# Binder mutations against a Streptomyces DUF7848 domain-containing protein

Target sequence: MTRARYRFRDRVFGPDDSTDAEPVRLAMQCLSCGLFSRRSEEPEDGSDWAVAHLREHPGHLDYRAHVTRPYRFVPGEWG

Starting binder: VNPPPLPLKLKIRRSVKVEGGIVRVDYLIEASDGRRMRLIVALNGPEVEEAQEEALEIAVRILKNIARRLGGRVTKITVEN

The predicted pose of the binder on its target:
Amino acid sequence: MTRARYRFRDRVFGPDDSTDAEPVRLAMQCLSCGLFSRRSEEPEDGSDWAVAHLREHPGHLDYRAHVTRPYRFVPGEWG
Amino acid sequence: VNPPPLPLKLKIRRSVKVEGGIVRVDYLIEASDGRRMRLIVALNGPEVEEAQEEALEIAVRILKNIARRLGGRVTKITVEN
């Protein structure tokens, strides 16, 4: 009895570090009112927005940084 | 007149939750000047330990920038579970 081979079933899933991958981006959200900053490759742009937002709304103390990192499947070893 | 930045020590309590391929790291921050905030870093990705390390790096950058913009300078960060 011959065991079946799965040549293309071994995929490695991980961060996409290729040169043409989309960049890691961050958008800051105020959890008190739900407003978002623009998405940016620089986390400091989100925190700059949060400081400005806090100055206009001193009671808005809770924030969520939404970070998107690209992932991809790559072929595993080919026999 | 440019007064020197006030030193700030940050005490951070960390909790981690994983749902549907999202690693969510909640940071509750208490600053030595009495200010308090909550920062959640939510990252897509399957690996919890790597996501926690990346979340901490991002949180530290964010918190240092916030402190600087509010006239402070972070001199110590302590992270507790």

All structures and binding outcomes here are computed predictions, not measurements.

## The binder's loop, helix and third strand

What does N44F do to the starting binder?

Result: Predicted binding is reduced. In the binder's loop, Asn44 rests against target Thr68 and Arg69 and hydrogen-bonds to the Arg69 backbone. A phenylalanine side chain cannot make that bond, which may be why no reliable complex emerges.

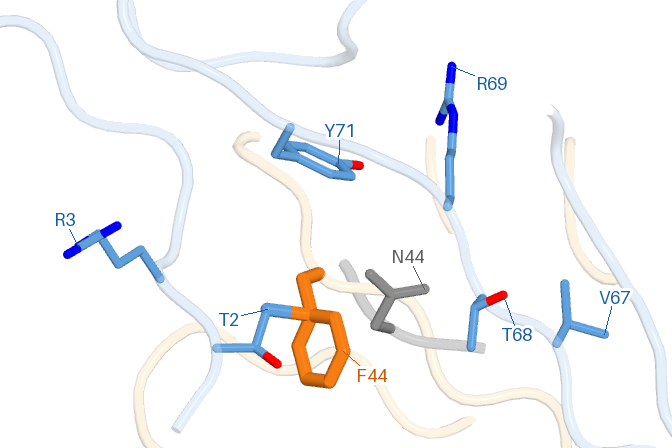
N44F, with the old side chain gray, the new one orange, and target residues including Thr68, Arg69 and Tyr71 blue. Here and below, any dashes link polar atoms that lie close in one sampled model; some don't hold up in repeat predictions, and the text doesn't count them.

How does R61D, in the binder's helix, fare?

Result: It is predicted to be harmful. Binder Arg61 forms salt bridges with target Glu42 and Glu44 and touches Pro43. The candidate cannot be placed with confidence, plausibly because aspartate brings negative charge to an acidic patch.

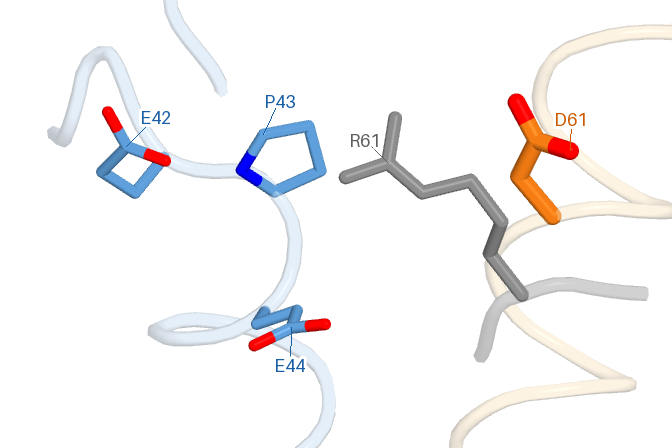
R61D beside target Glu42, Pro43 and Glu44.

What follows from A42Y, in the third strand?

Result: Predicted affinity decreases. Binder Ala42 pairs its backbone with target Ala65 and Val67, joining the two proteins' strands. With tyrosine the binding mode is uncertain; its ring may crowd this seam.

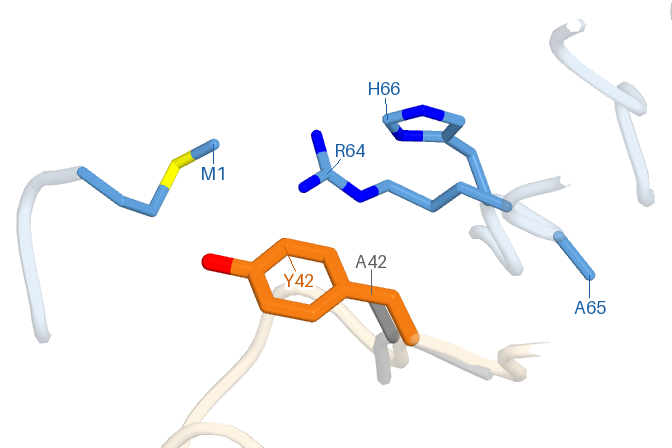
A42Y with target Arg64, Ala65 and His66.

How does the loop respond to P46L?

Result: There is a large predicted gain, and this candidate becomes the running best. Binder Pro46 touched only target Tyr71. Leu46 also reaches Ala4 and Tyr6, with a backbone hydrogen bond to Tyr6, while binder Met37 gains contact with target Tyr63. Leucine's nonpolar reach and freer backbone probably suit this aromatic patch.

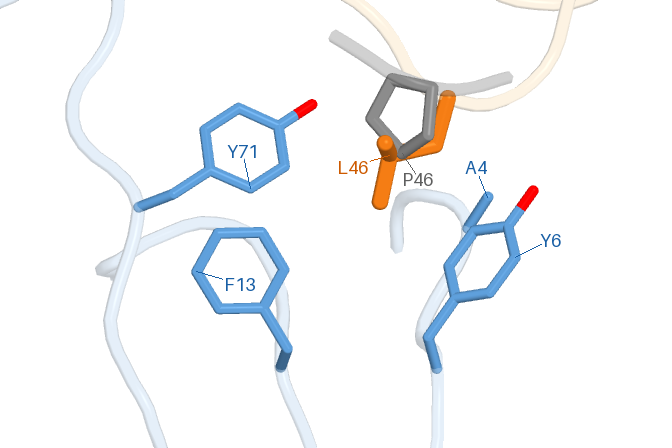
P46L among target Ala4, Tyr6, Phe13 and Tyr71.

What happens when I40T and R61D are combined?

Result: Predicted binding is greatly reduced. Binder Ile40 had paired with the backbone of target Tyr63 and Ala65 and leaned on Arg64, while binder Arg61 bridged to target Glu44. No dependable arrangement remains. R61D was unfavorable alone, but the share due to I40T is unknown.

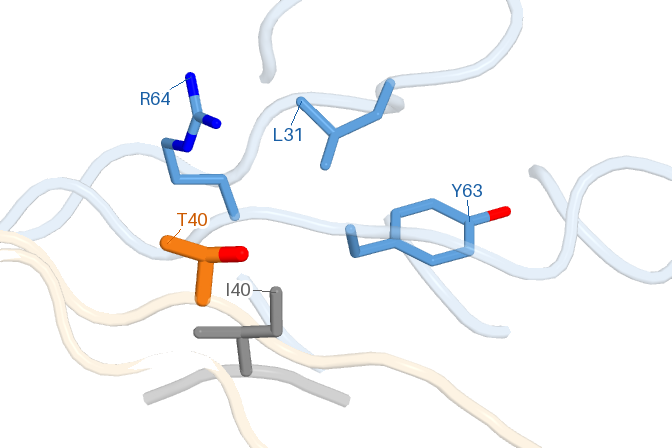
I40T near target Leu31, Tyr63 and Arg64.

What is the effect of L39N, in the third strand?

Result: The predicted loss is large. Binder Leu39 lies against target Tyr63, and the asparagine candidate finds no convincing fit. A polar amide is probably a poor cover for this hydrophobic surface.

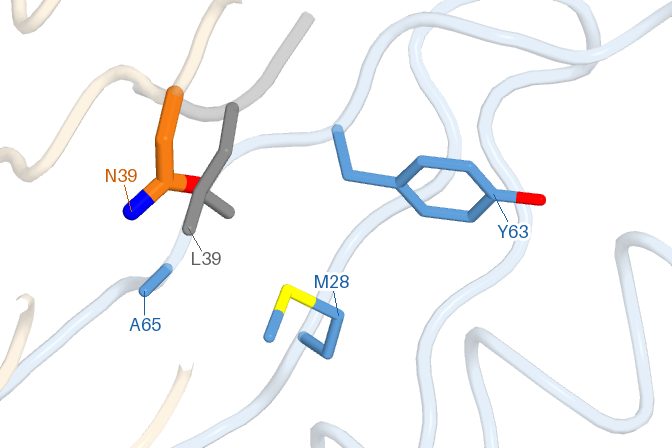
L39N with target Met28, Tyr63 and Ala65.

How do L46I and R61P fare together?

Result: Predicted affinity decreases sharply. Binder Leu46 had touched target Ala4, Tyr6 and Tyr71, and binder Arg61 had engaged target Pro43 and Glu44; the new complex is too uncertain to read. Proline removes the charge and may distort the helix, though the two mutations' effects cannot be separated.

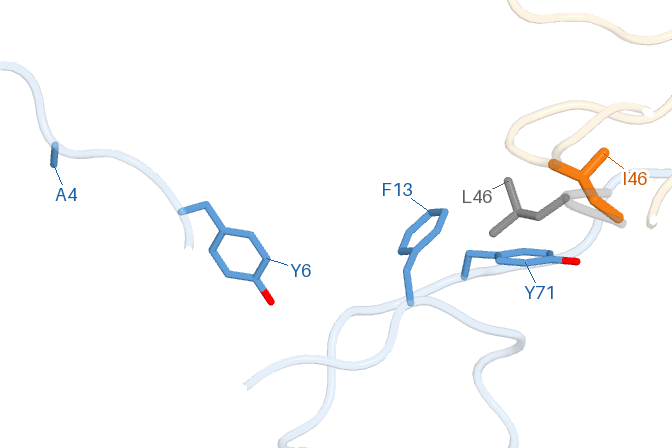
L46I among target Ala4, Tyr6, Phe13 and Tyr71.

## The binder's sheet and its surroundings

What does R24Y do in the second strand?

Result: Predicted binding is improved, and R24Y joins P46L in the running best. Binder Arg24 sat near target Arg64, whereas Tyr24 makes no lasting target contact, so relief of charge repulsion is a likely reason. The loop also shifts: binder Gly45 gains a backbone hydrogen bond to target Tyr71, and Leu46 moves from that residue to target Arg69.

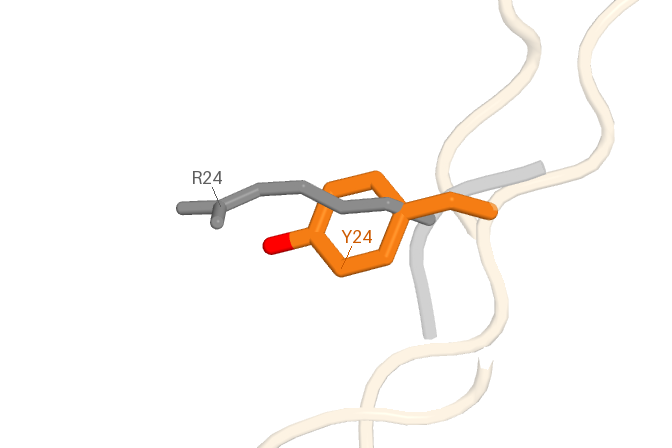
R24Y, with no target residue near enough to draw.

What comes of pairing Y24F with L46P?

Result: The pair brings a predicted loss. Binder Phe24 only grazes target Arg64, and Pro46 meets target Tyr71 where leucine met Arg69. Binder Gly45 loses its hydrogen bond, although binder Glu54 gains contact with target Arg69. The earlier P46L result makes proline the likelier cause, but neither mutation is isolated here.

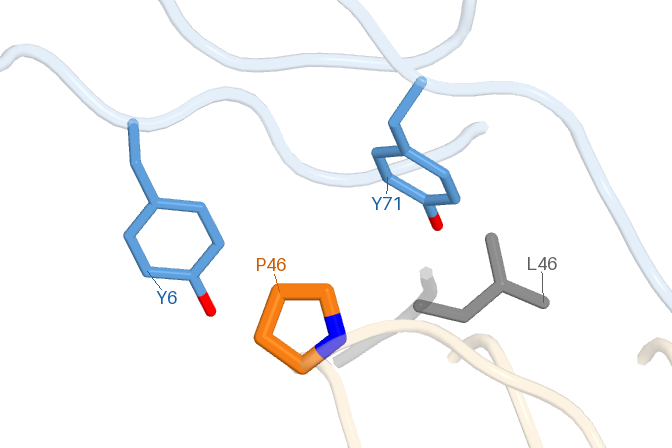
L46P near target Tyr6 and Tyr71, with the old binder laid onto the new pose.

How does the neighboring helix take R61N?

Result: It is predicted to be very harmful. Binder Asn61 keeps none of arginine's contacts with target Glu42, Pro43 and Glu44, and new packing between binder Asn65 and target Ser47 does not compensate. Since a neutral replacement also fares poorly, arginine's positive charge and reach appear to matter.

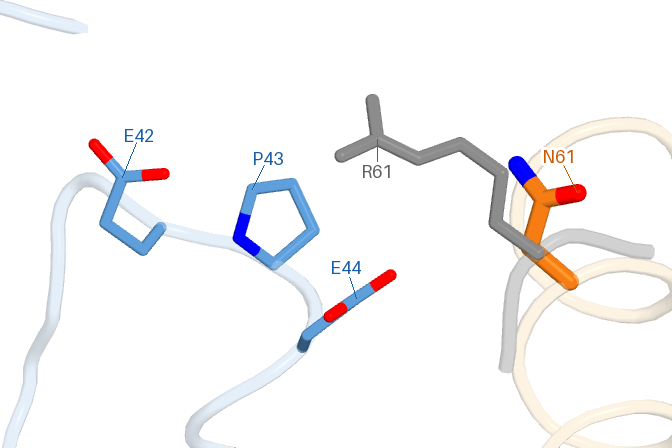
R61N beside target Glu42, Pro43 and Glu44.

What does L6I change in the first strand?

Result: Predicted binding is essentially unchanged, and the mutation is not kept. Neither leucine nor isoleucine at binder position 6 holds a steady contact with the target.

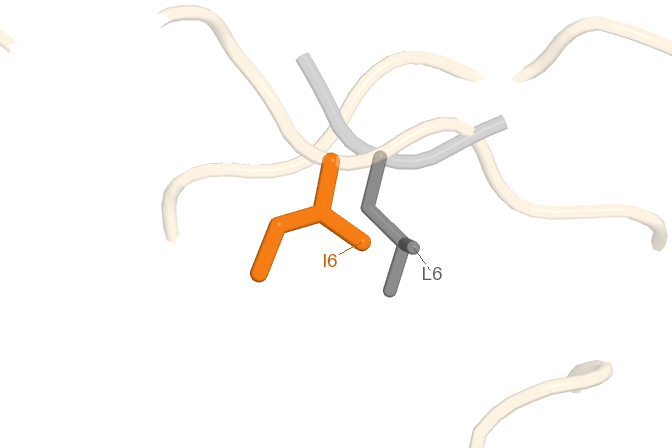
L6I, with no target residue within drawing distance.

Where does A42S leave the third strand?

Result: Predicted affinity decreases. Binder Ser42 keeps the backbone bonds to target Ala65 and Val67 but loses alanine's packing against Arg64. Together with A42Y, this suggests a position suited to something both small and nonpolar.

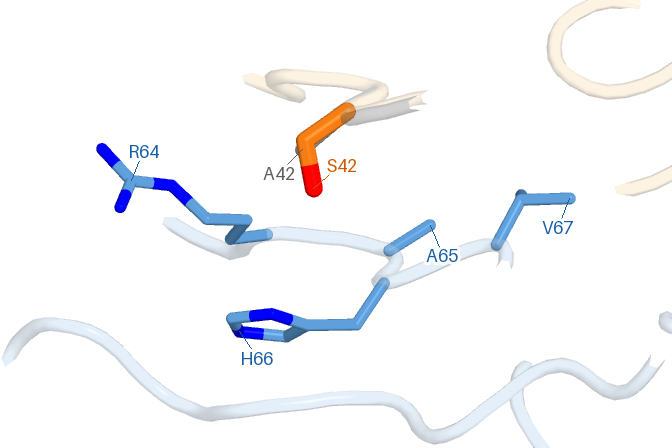
A42S with target Arg64, Ala65, His66 and Val67.

How does I40L, on the same strand, compare with the running best?

Result: It brings a large predicted loss. Binder Ile40 bonds to the backbone of target Tyr63 and Ala65 and touches Arg64, but leucine yields no trustworthy complex. The two are equal in size, so shape is the likely issue: isoleucine branches next to the backbone, which favors strands.

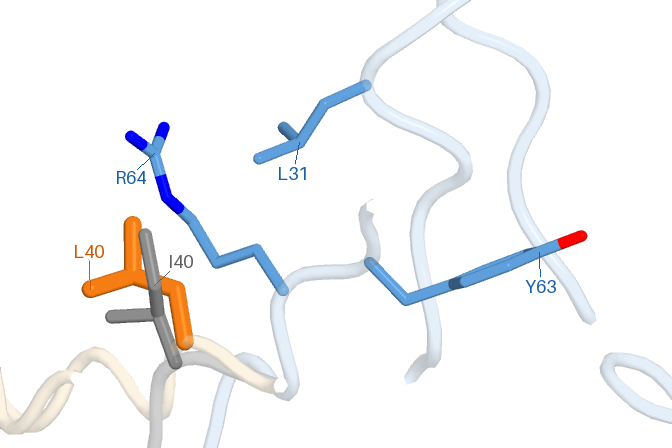
I40L near target Leu31, Tyr63 and Arg64.

## The loop facing target Arg69 and Tyr71

What is the effect of N44Q?

Result: Predicted binding is much reduced. Binder Asn44 touches target Thr68 and hydrogen-bonds with Arg69, while Gln44 merely brushes Val67 and Arg69. One extra methylene seems to carry the amide out of bonding position.

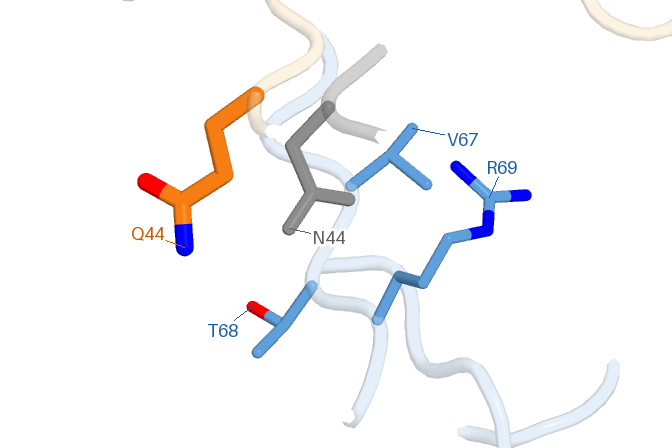
N44Q with target Val67, Thr68 and Arg69.

What does G45E do at the next position?

Result: It is predicted to be harmless, with no clear gain, and the running best stands. Binder Glu45 forms salt bridges with target Arg3 and Arg69, and the backbone bond to target Tyr71 passes from Gly45 to Asn44. Binder Leu46 trades target Arg69 for Tyr6 and Phe13. These contacts do not explain why the outcome is level.

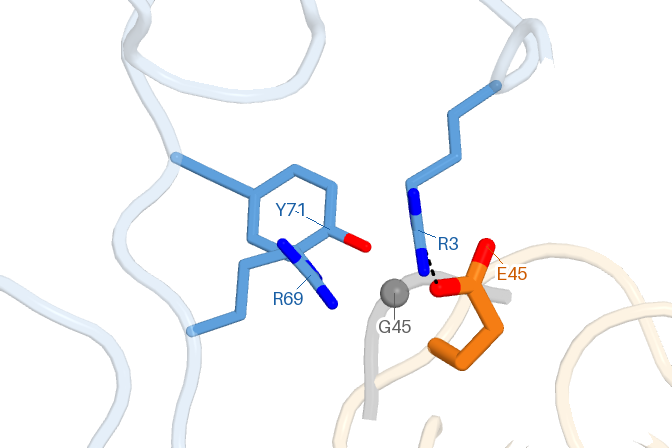
G45E beside target Arg3, Arg69 and Tyr71.

How do G45L and E80T fare together?

Result: Predicted affinity increases, and both enter the running best. Binder Leu45 takes over from Leu46 against target Arg69, and binder Asn44 inherits glycine's backbone bond to target Tyr71. Position 80, in the binder's fifth strand, has no stable target contact before or after. The visible changes are in the loop, but neither mutation is tested alone.

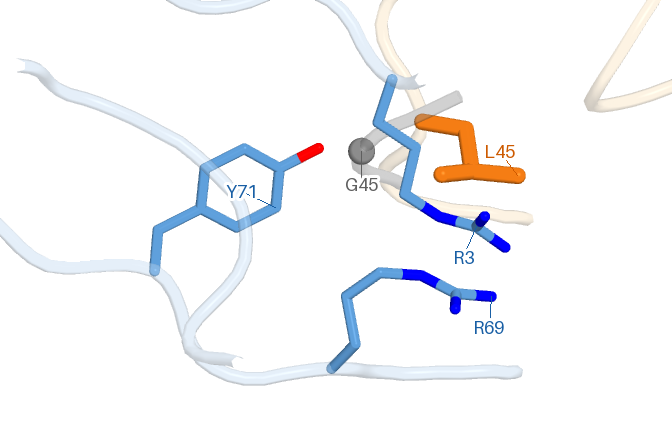
G45L beside target Arg3, Arg69 and Tyr71.

What happens with N44W in this loop?

Result: The mutation is predicted to be harmful. Binder Trp44 keeps the backbone bond to target Tyr71 but loses asparagine's contact with Thr68 and its bond to the Arg69 backbone. As with phenylalanine and glutamine, the short amide is probably what is missed.

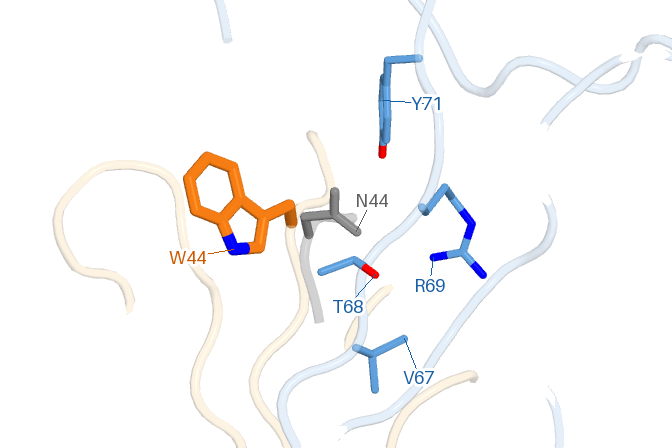
N44W with target Val67, Thr68, Arg69 and Tyr71.

## The whole interface

The best candidate overall carries R24Y, G45L, P46L and E80T. Its predicted binding is greatly improved over the start, and its interface is modelled with confidence.

Final binder: VNPPPLPLKLKIRRSVKVEGGIVYVDYLIEASDGRRMRLIVALNLLEVEEAQEEALEIAVRILKNIARRLGGRVTKITVTN

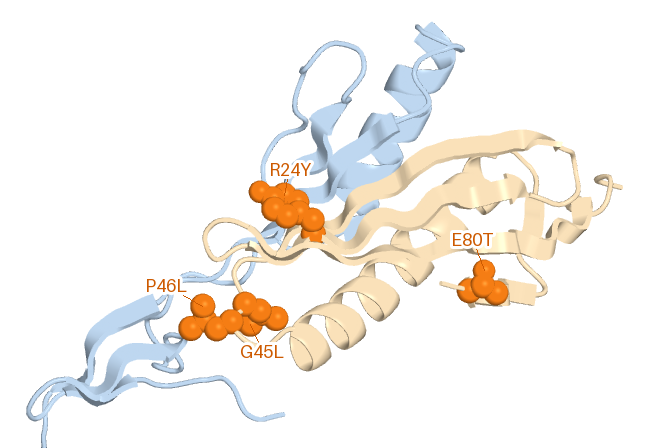
The final complex, with the target pale blue, the binder pale orange, and side chains that differ from the start as orange spheres.

The predictions favor a binder strand whose positions 38, 40 and 42 pair with the target backbone from Leu61 to Val67. Along it they prefer hydrophobic Leu39 against target Met28 and Tyr63, β-branched Ile40, and small, nonpolar Ala42.

In the binder's helix, they favor a long, positive side chain at 61, facing target Glu42 and Glu44. Binder Ile58, Ile62 and Ile66 add packing, and binder Glu54, Asn65 and Arg69 add polar contacts, though none of these is varied. In the loop, the preference is for Asn44 and Leu46, with room for leucine or glutamate at 45.

The predictions argue against positive charge at binder position 24, a polar residue at 39, leucine at 40, bulk or polarity at 42, larger side chains at 44, proline at 46, and giving up Arg61.